# Fitting a helical minibinder to a nitrate/nitrite sensor kinase

The binding site on this nitrate/nitrite two-component sensor kinase from Enterobacteriaceae mixes charged and nonpolar side chains along its helices. A binder has to cover such a surface while making up for the water it strips from polar groups.

Target sequence: MLATLPQGRHLSHDQQQLVDTLVEQLTATLALDRHQERQQQLIVMEERATIARELHDSIAQSLSCMKMQVSCLQMQGDALPESSRELLSQIRNELNASWVQLRELLTTFRLQLTEPGLRPALEASCEEYSAKFGFPVKLDYQLPPRLVPSHQAIHLLQIAREALSNASNIRKRVRSW

Starting minibinder, 79 residues: SGPVRRRIRAKIAYYRQHIADLKAKKRALLRKKARLIRQGAGDPGIKNAIGLTNIAIEIVDNYLDLARELLLINQTLLQ

The two are predicted to dock like this:
């Protein structure tokens, strides 16, 4: 980091101290938020999974009951008109399609639990400001990848970008001296 | 939190056992179907029993798909 800076000791020392202070504050903030957010996020996500299970269990029970009822009617088939047999086959096909849709809703819910979160956005911000500073800014991210929801991640990202922007402004003012 | 993580681990164990039970039920239904076919698939009463057994197998397969997805959801929550 210091190898790319002007040869002034004051400038290099002040910039290093500011960067170290920002890293320490960000690390402490993320560690505290990580613990609290991990607890809150797990509670919320576990509750959502419970609600999803209860809704899907109810729908699955209704679909199974209707499939059994359609099957019982189809067993009378020799006595049923051809048009009635055809409608029962169509209803069975719709029940099977509904079961596929039910399963795919759970798959979609599970995949949303792994959607991009805070880490990729912080990595992008560190790359942007590394280019502005002229030296690498490294991210030490220890939060689980899926624990922070998007709206909280946006706030943490804004805090981190504000701190990085303030460091950039200090560097610009030192240059104009 | 500790209590929530314990509940999720309990749900994982539950769904693993539930899947094993459903697989065992499917195997039993397949054996019943094979017996019915050997007894005489041409008999109308046996033909109806085969049909009902086939529907039960379809329902068990639907519940297997659901239980597998719920297992994956709970495993994802722990990661």
């Amino acid at each position: 980091m210091l190898a790319t800076l002007p040869q002034g000791r004051h400038l290099s020392h002040d910039q290093q101290q500011l960067v170290d202070t920002l890293v320490e504050q960000l690390t402490a903030t993320l560690a505290l938020d990580r613990h609290q957010e991990r607890q809150q996020q797990l509670i919320v996500m576990e509750e959502r999974a419970t609600i999803a299970r209860e809704l899907h269990d109810s729908i699955a029970q209704s679909l199974s009951c209707m499939k059994m009822q359609v099957s019982c009617l189809q067993m009378q088939g020799d006595a049923l008109p051809e048009s009635s047999r055809e409608l029962l086959s169509q209803i069975r096909n719709e029940l099977n399609a509904s079961w596929v849709q039910l399963r795919e809703l759970l798959t979609t819910f599970r995949l949303q639990l792994t959607e991009p979160g805070l880490r990729p956005a912080l990595e992008a911000s560190c790359e942007e400001y590394s280019a502005k500073f002229g030296f690498p800014v490294k991210l030490d991210y220890q939060l689980p990848p899926r624990l922070v929801p998007s709206h909280q991640a946006i706030h943490l990202l804004q805090i981190a970008r504000e701190a990085l922007s303030n460091a950039s402004n200090i560097r610009k003012r030192v240059r104009s001296w | 939190s500790g209590p929530v993580r314990r509940r999720i681990r309990a749900k994982i164990a539950y769904y693993r056992q539930h899947i094993a039970d459903l697989k065992a039920k499917k195997r039993a239904l397949l054996r019943k179907k094979a017996r019915l076919i050997r007894q005489g698939a041409g008999d109308p009463g046996i033909k109806n029993a085969i049909g009902l057994t086939n529907i039960a197998i379809e329902i068990v397969d639907n519940y297997l798909d659901l239980a597998r997805e719920l297992l994956l959801i709970n495993q994802t929550l722990l990661q």

All structures and binding outcomes here are computed, and none comes from an experiment. Each variant is made from the working design, the best so far, and compared with it. Residues belong to the binder unless marked as the target's.

## D65->R

D65, on helix 2, forms a salt bridge with target R103. With arginine here, predicted affinity is lower, so D65 stays. The variant cannot be placed reliably, but repulsion between the two arginines is a plausible cause.

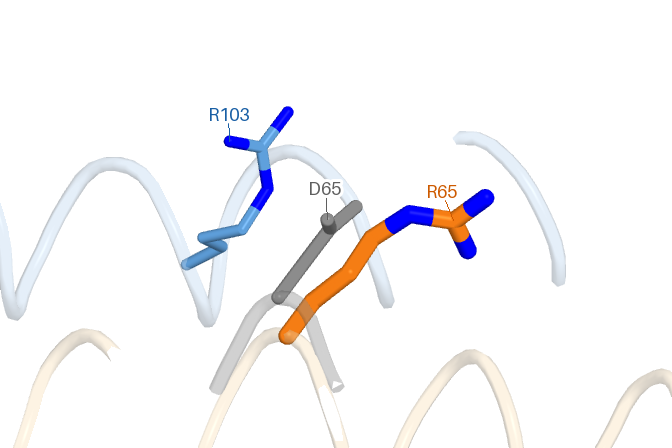
D65->R beside target R103, with the old side chain in gray, the new one in orange and the target residue in blue. In every panel, a dashed line is a polar contact in that particular model; a bond that most other predictions lack is treated as absent in the text.

## I8->Y

I8, on helix 1, rests against target E46. The tyrosine variant is expected to be a weaker binder and is set aside. Y8 adds a hydrogen bond to target E46, but V4 and R5 lose contact with target L42, and K11 comes near the like-charged target R53. The larger ring probably displaces the helix.

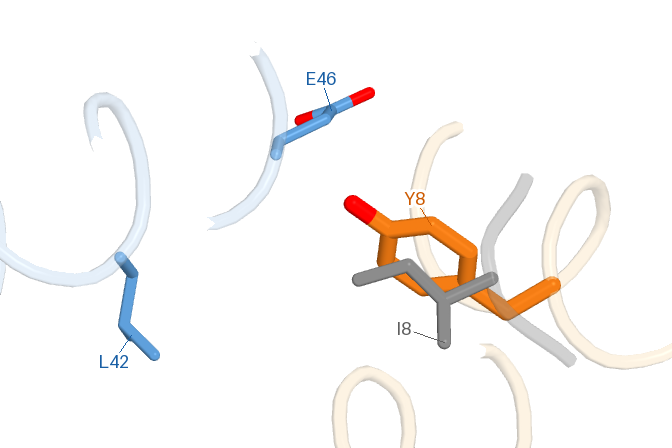
I8->Y with target L42 and E46.

## S1->N/R7->N/T76->E

S1, at the chain's tip, grazes target Q39, and R7 on helix 1 pairs with target E46. T76, late in helix 2, touches target L113 and R146, with a backbone hydrogen bond to the latter. By the model, this variant is less likely to bind, and none of its edits is kept.

N1 has no steady partner, N7 trades the salt bridge for a hydrogen bond, and E76 contacts only target R110. Losses at either end of the interface could be responsible.

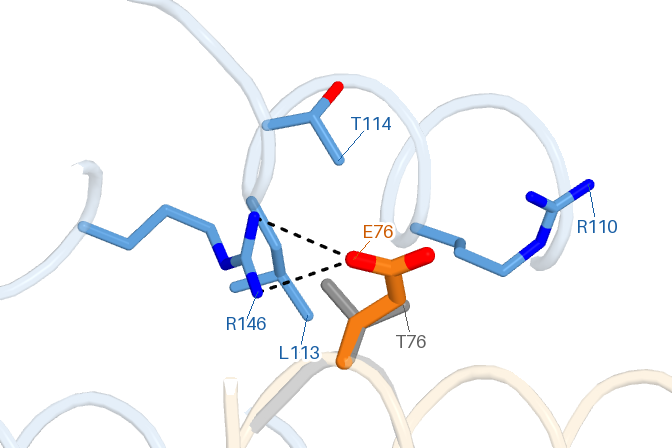
T76->E with target R110, L113, T114 and R146.

## N62->H

Midway along helix 2, N62 lies against target W99 and hydrogen-bonds to it. Predicted affinity is higher with histidine, which joins the working design. H62 still touches target W99 but now hydrogen-bonds to target K67. Its ring may suit the flat tryptophan while offering a nitrogen to the lysine.

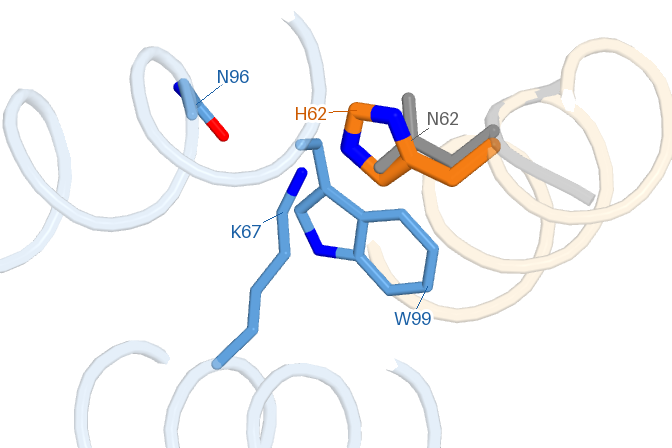
N62->H among target K67, N96 and W99.

## H62->D

Aspartate replaces the histidine that links target K67 and W99. The result is expected to be a weaker binder, so H62 remains. D62 forms a salt bridge with target K67 and still touches target W99, but neighboring Y63 loses its contact with that tryptophan. Packing here seems to matter more than an added charge pair.

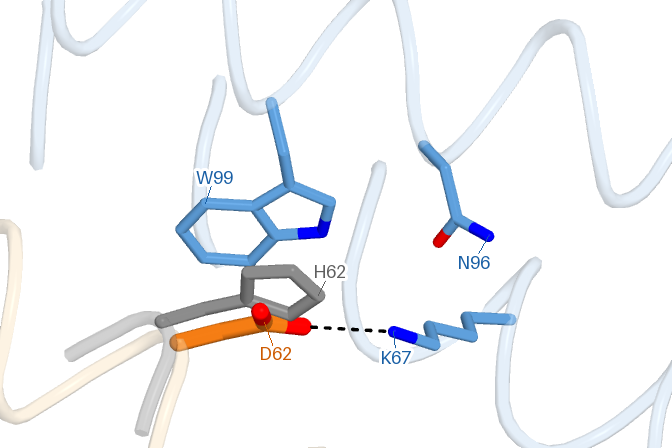
H62->D with target K67, N96 and W99.

## L70->W

L70, on helix 2, sits against target R53 and L106. The tryptophan variant is more likely to bind, by the model, and becomes the working design. W70 keeps both contacts, reaches target A52 and H56, and hydrogen-bonds to that histidine. The indole appears to fill space that leucine leaves open.

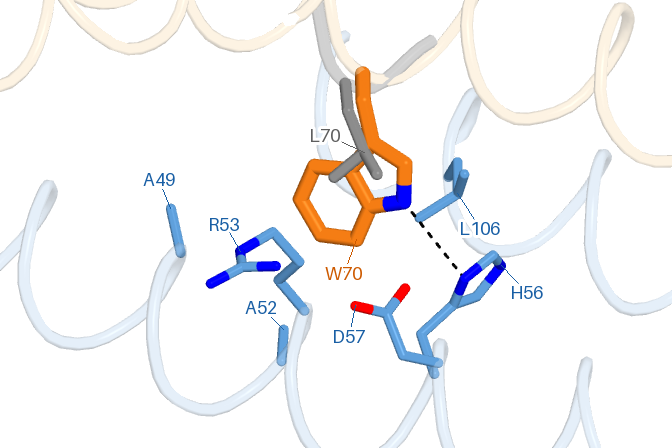
L70->W with target A49, A52, R53, H56, D57 and L106.

## E69->D

On helix 2, E69 touches target R103 and L106, hydrogen-bonds to target T107 and pairs with target R110. Predicted affinity is about the same with aspartate, and E69 is retained. The shorter D69 keeps target L106 and makes its salt bridge with target R103, which may offset the lost contacts.

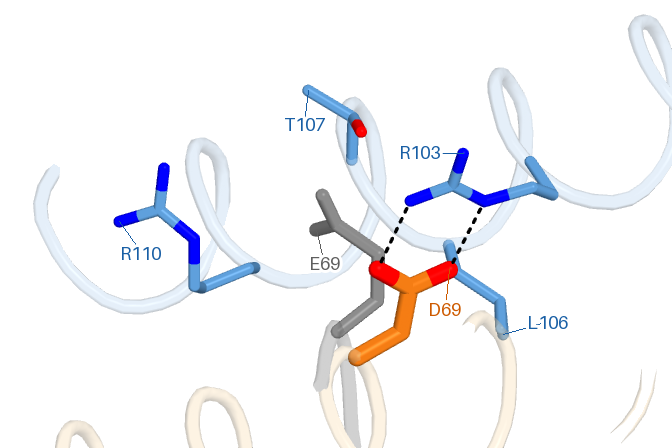
E69->D near target R103, L106, T107 and R110.

## E58->H/Y63->R/L77->Q

Along helix 2, E58 forms salt bridges with target K67 and R92. Y63 covers target A60, S64 and W99, and L77 meets target M45 and L113. This variant is far less likely to bind, by the model, and is dropped.

No dependable bound structure emerges. Removing an acid, adding a positive charge and making a nonpolar contact polar could each contribute, but their effects cannot be separated here.

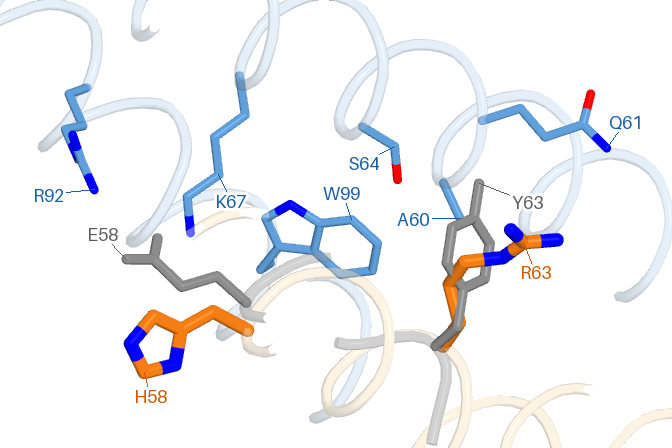
Y63->R and E58->H with target A60, Q61, S64, K67, R92 and W99.

## W70->V

W70 spans target A52, R53, H56 and L106. With valine, predicted affinity is lower, so tryptophan stays. V70 only brushes target L106, and the hydrogen bond to target H56 is gone. Like the comparison with leucine, this suggests that the position needs reach as well as nonpolar character.

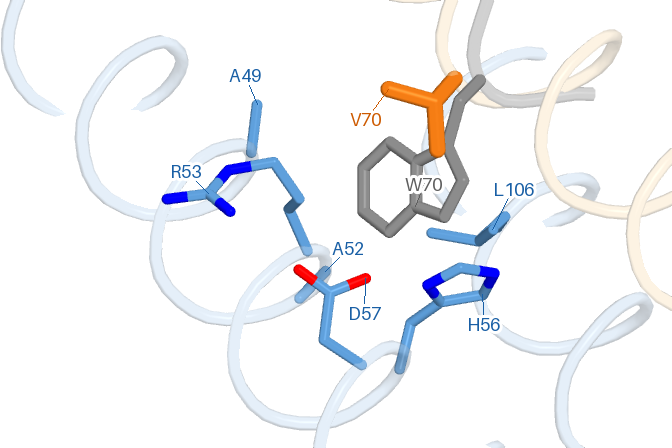
W70->V with target A49, A52, R53, H56, D57 and L106.

## E58->K

This edit reverses the charge of E58, the partner of target K67 and R92. The variant is expected to be a much weaker binder and is not carried forward. Its placement is uncertain, but lysine presumably turns attraction to both residues into repulsion.

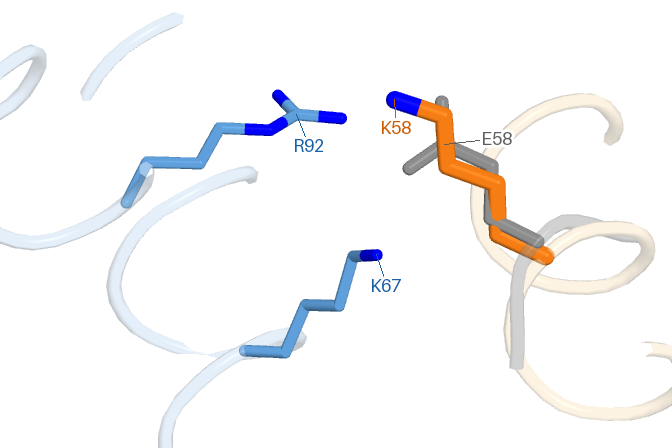
E58->K, laid onto the earlier design's pose, with target K67 and R92.

## Y15->D

Y15, on helix 1, makes only glancing contact with target R53 in the working design. Aspartate gives a higher predicted affinity and is kept. D15 forms a salt bridge with that arginine, probably making better use of its charge than the loosely placed ring does.

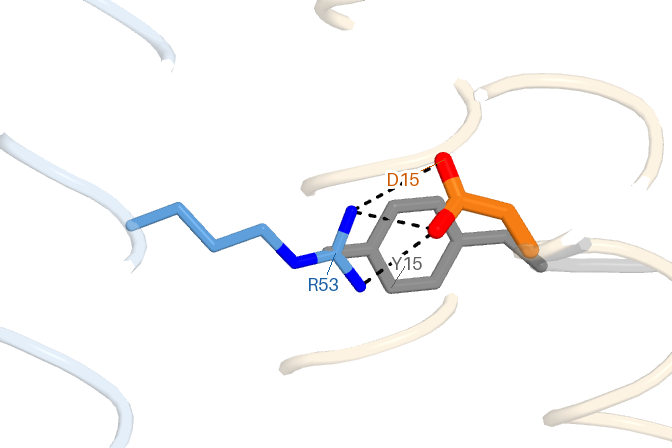
Y15->D beside target R53.

## R5->H/I55->T/D65->S

R5 on helix 1 skims target L42. On helix 2, I55 touches target M68 and S71, and D65 leans on target R103. The variant is expected to be a stronger binder, and all three edits enter the working design.

H5 settles against target L42, and S65 hydrogen-bonds to target R103. T55 keeps isoleucine's contacts, touches target K67 and hydrogen-bonds to target S71 and R92. Elsewhere, I59 gains contact with target K67, and L66 with target L106. The helices may sit more snugly, though no single edit can take the credit.

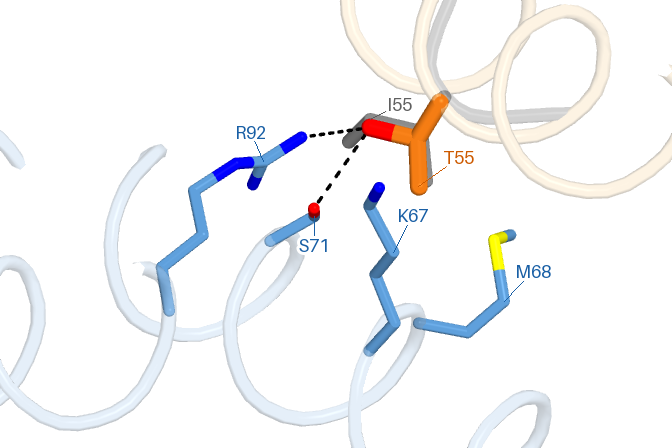
I55->T with target K67, M68, S71 and R92.

## T55->Y

T55 lies by target K67 and M68 while hydrogen-bonding to target S71 and R92. Tyrosine makes binding less likely, by the model, so T55 stays. Y55 touches target S71 and R92 without those hydrogen bonds, and I59 and L66 both lose contacts. Its bulk may prop helix 2 away from the target.

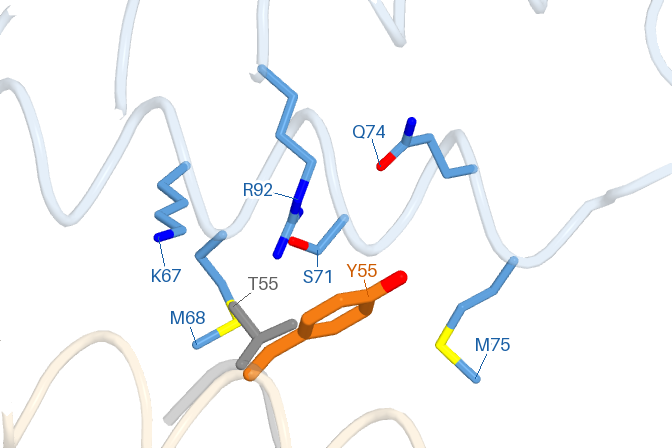
T55->Y with target K67, M68, S71, Q74, M75 and R92.

## T55->F

Phenylalanine replaces the same threonine, the hydrogen-bond partner of target S71 and R92. Predicted affinity is far lower, and the working design is unchanged. F55 contacts target S71, M75 and R92 but makes no hydrogen bonds, again suggesting that a small polar residue fits better. The contacts do not explain why it fares worse than tyrosine.

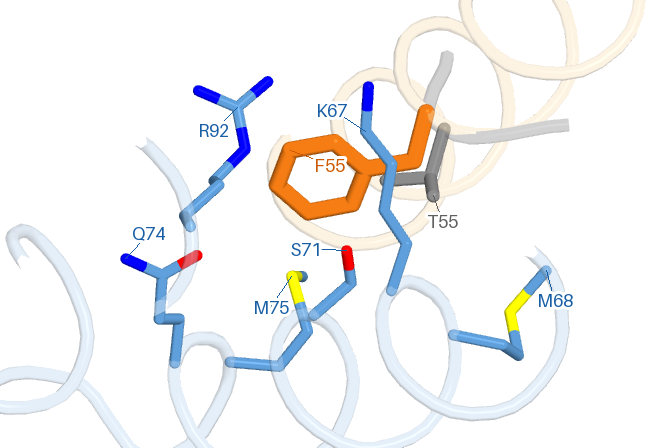
T55->F with target K67, M68, S71, Q74, M75 and R92.

## L72->K

L72, on helix 2, lies along target R110. The lysine variant is about as likely to bind, by the model, and L72 remains. K72 preserves the contact despite bringing like charges together. Perhaps its hydrocarbon stem stands in for leucine while water screens its tip.

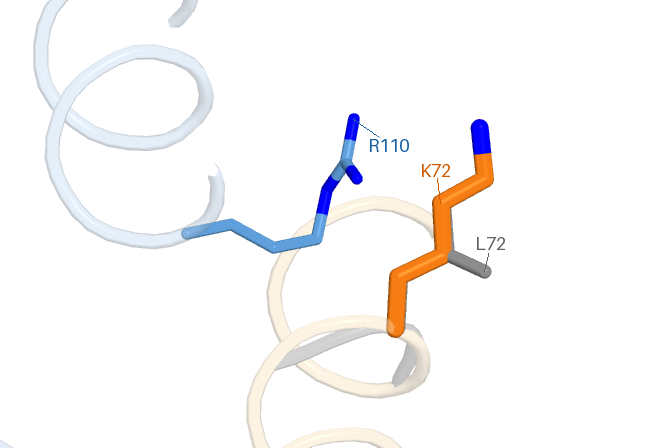
L72->K beside target R110.

## E58->M

Methionine puts an uncharged chain of similar size where E58 pairs with target K67 and R92. This variant is expected to be a far weaker binder, so E58 stays. No reliable complex is predicted. Since a neutral residue is costly as well as a positive one, the salt bridges themselves probably matter.

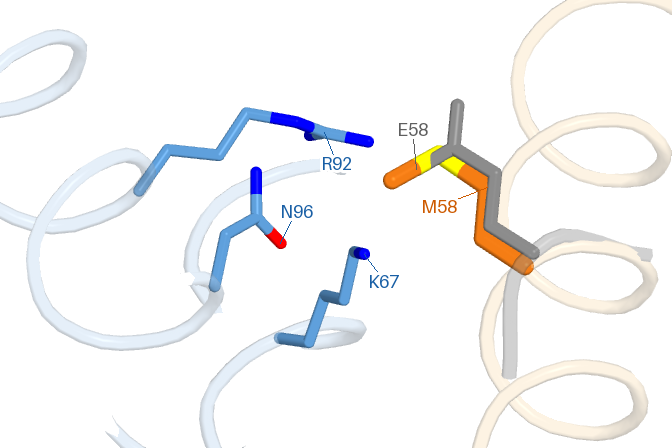
E58->M, laid onto the earlier design's pose, with target K67, R92 and N96.

## R5->H/Y15->D/I55->T/N62->H/D65->S/L70->W

The best design of the series carries these six edits. Its predicted affinity is far higher than that of the start, and its interface is modelled with confidence.

Final sequence: SGPVHRRIRAKIAYDRQHIADLKAKKRALLRKKARLIRQGAGDPGIKNAIGLTNTAIEIVDHYLSLAREWLLINQTLLQ

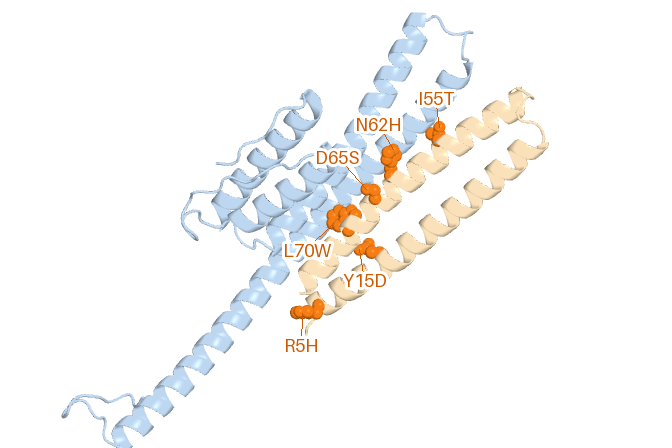
The final complex, with the target in pale blue, the binder in pale orange and side chains that differ from the start as orange spheres.

## What this target wants from a binder

Helix 2 carries most of the modelled interface. The predictions favor an acid at 58 for target K67 and R92, and a small hydrogen-bonding residue at 55 near target S71. They also favor histidine at 62 beside target W99, and tryptophan at 70 reaching target H56. Y63, L66, I73 and L77 supply further packing, while 69 accepts either acid and 72 tolerates lysine.

On helix 1, the predictions favor an acid at 15 facing target R53, and the best design keeps R7 and K11 paired with target E46. They argue against removing the charge at 58, placing arginine at 65, shrinking 70, or putting a bulky aromatic ring at 8 or 55.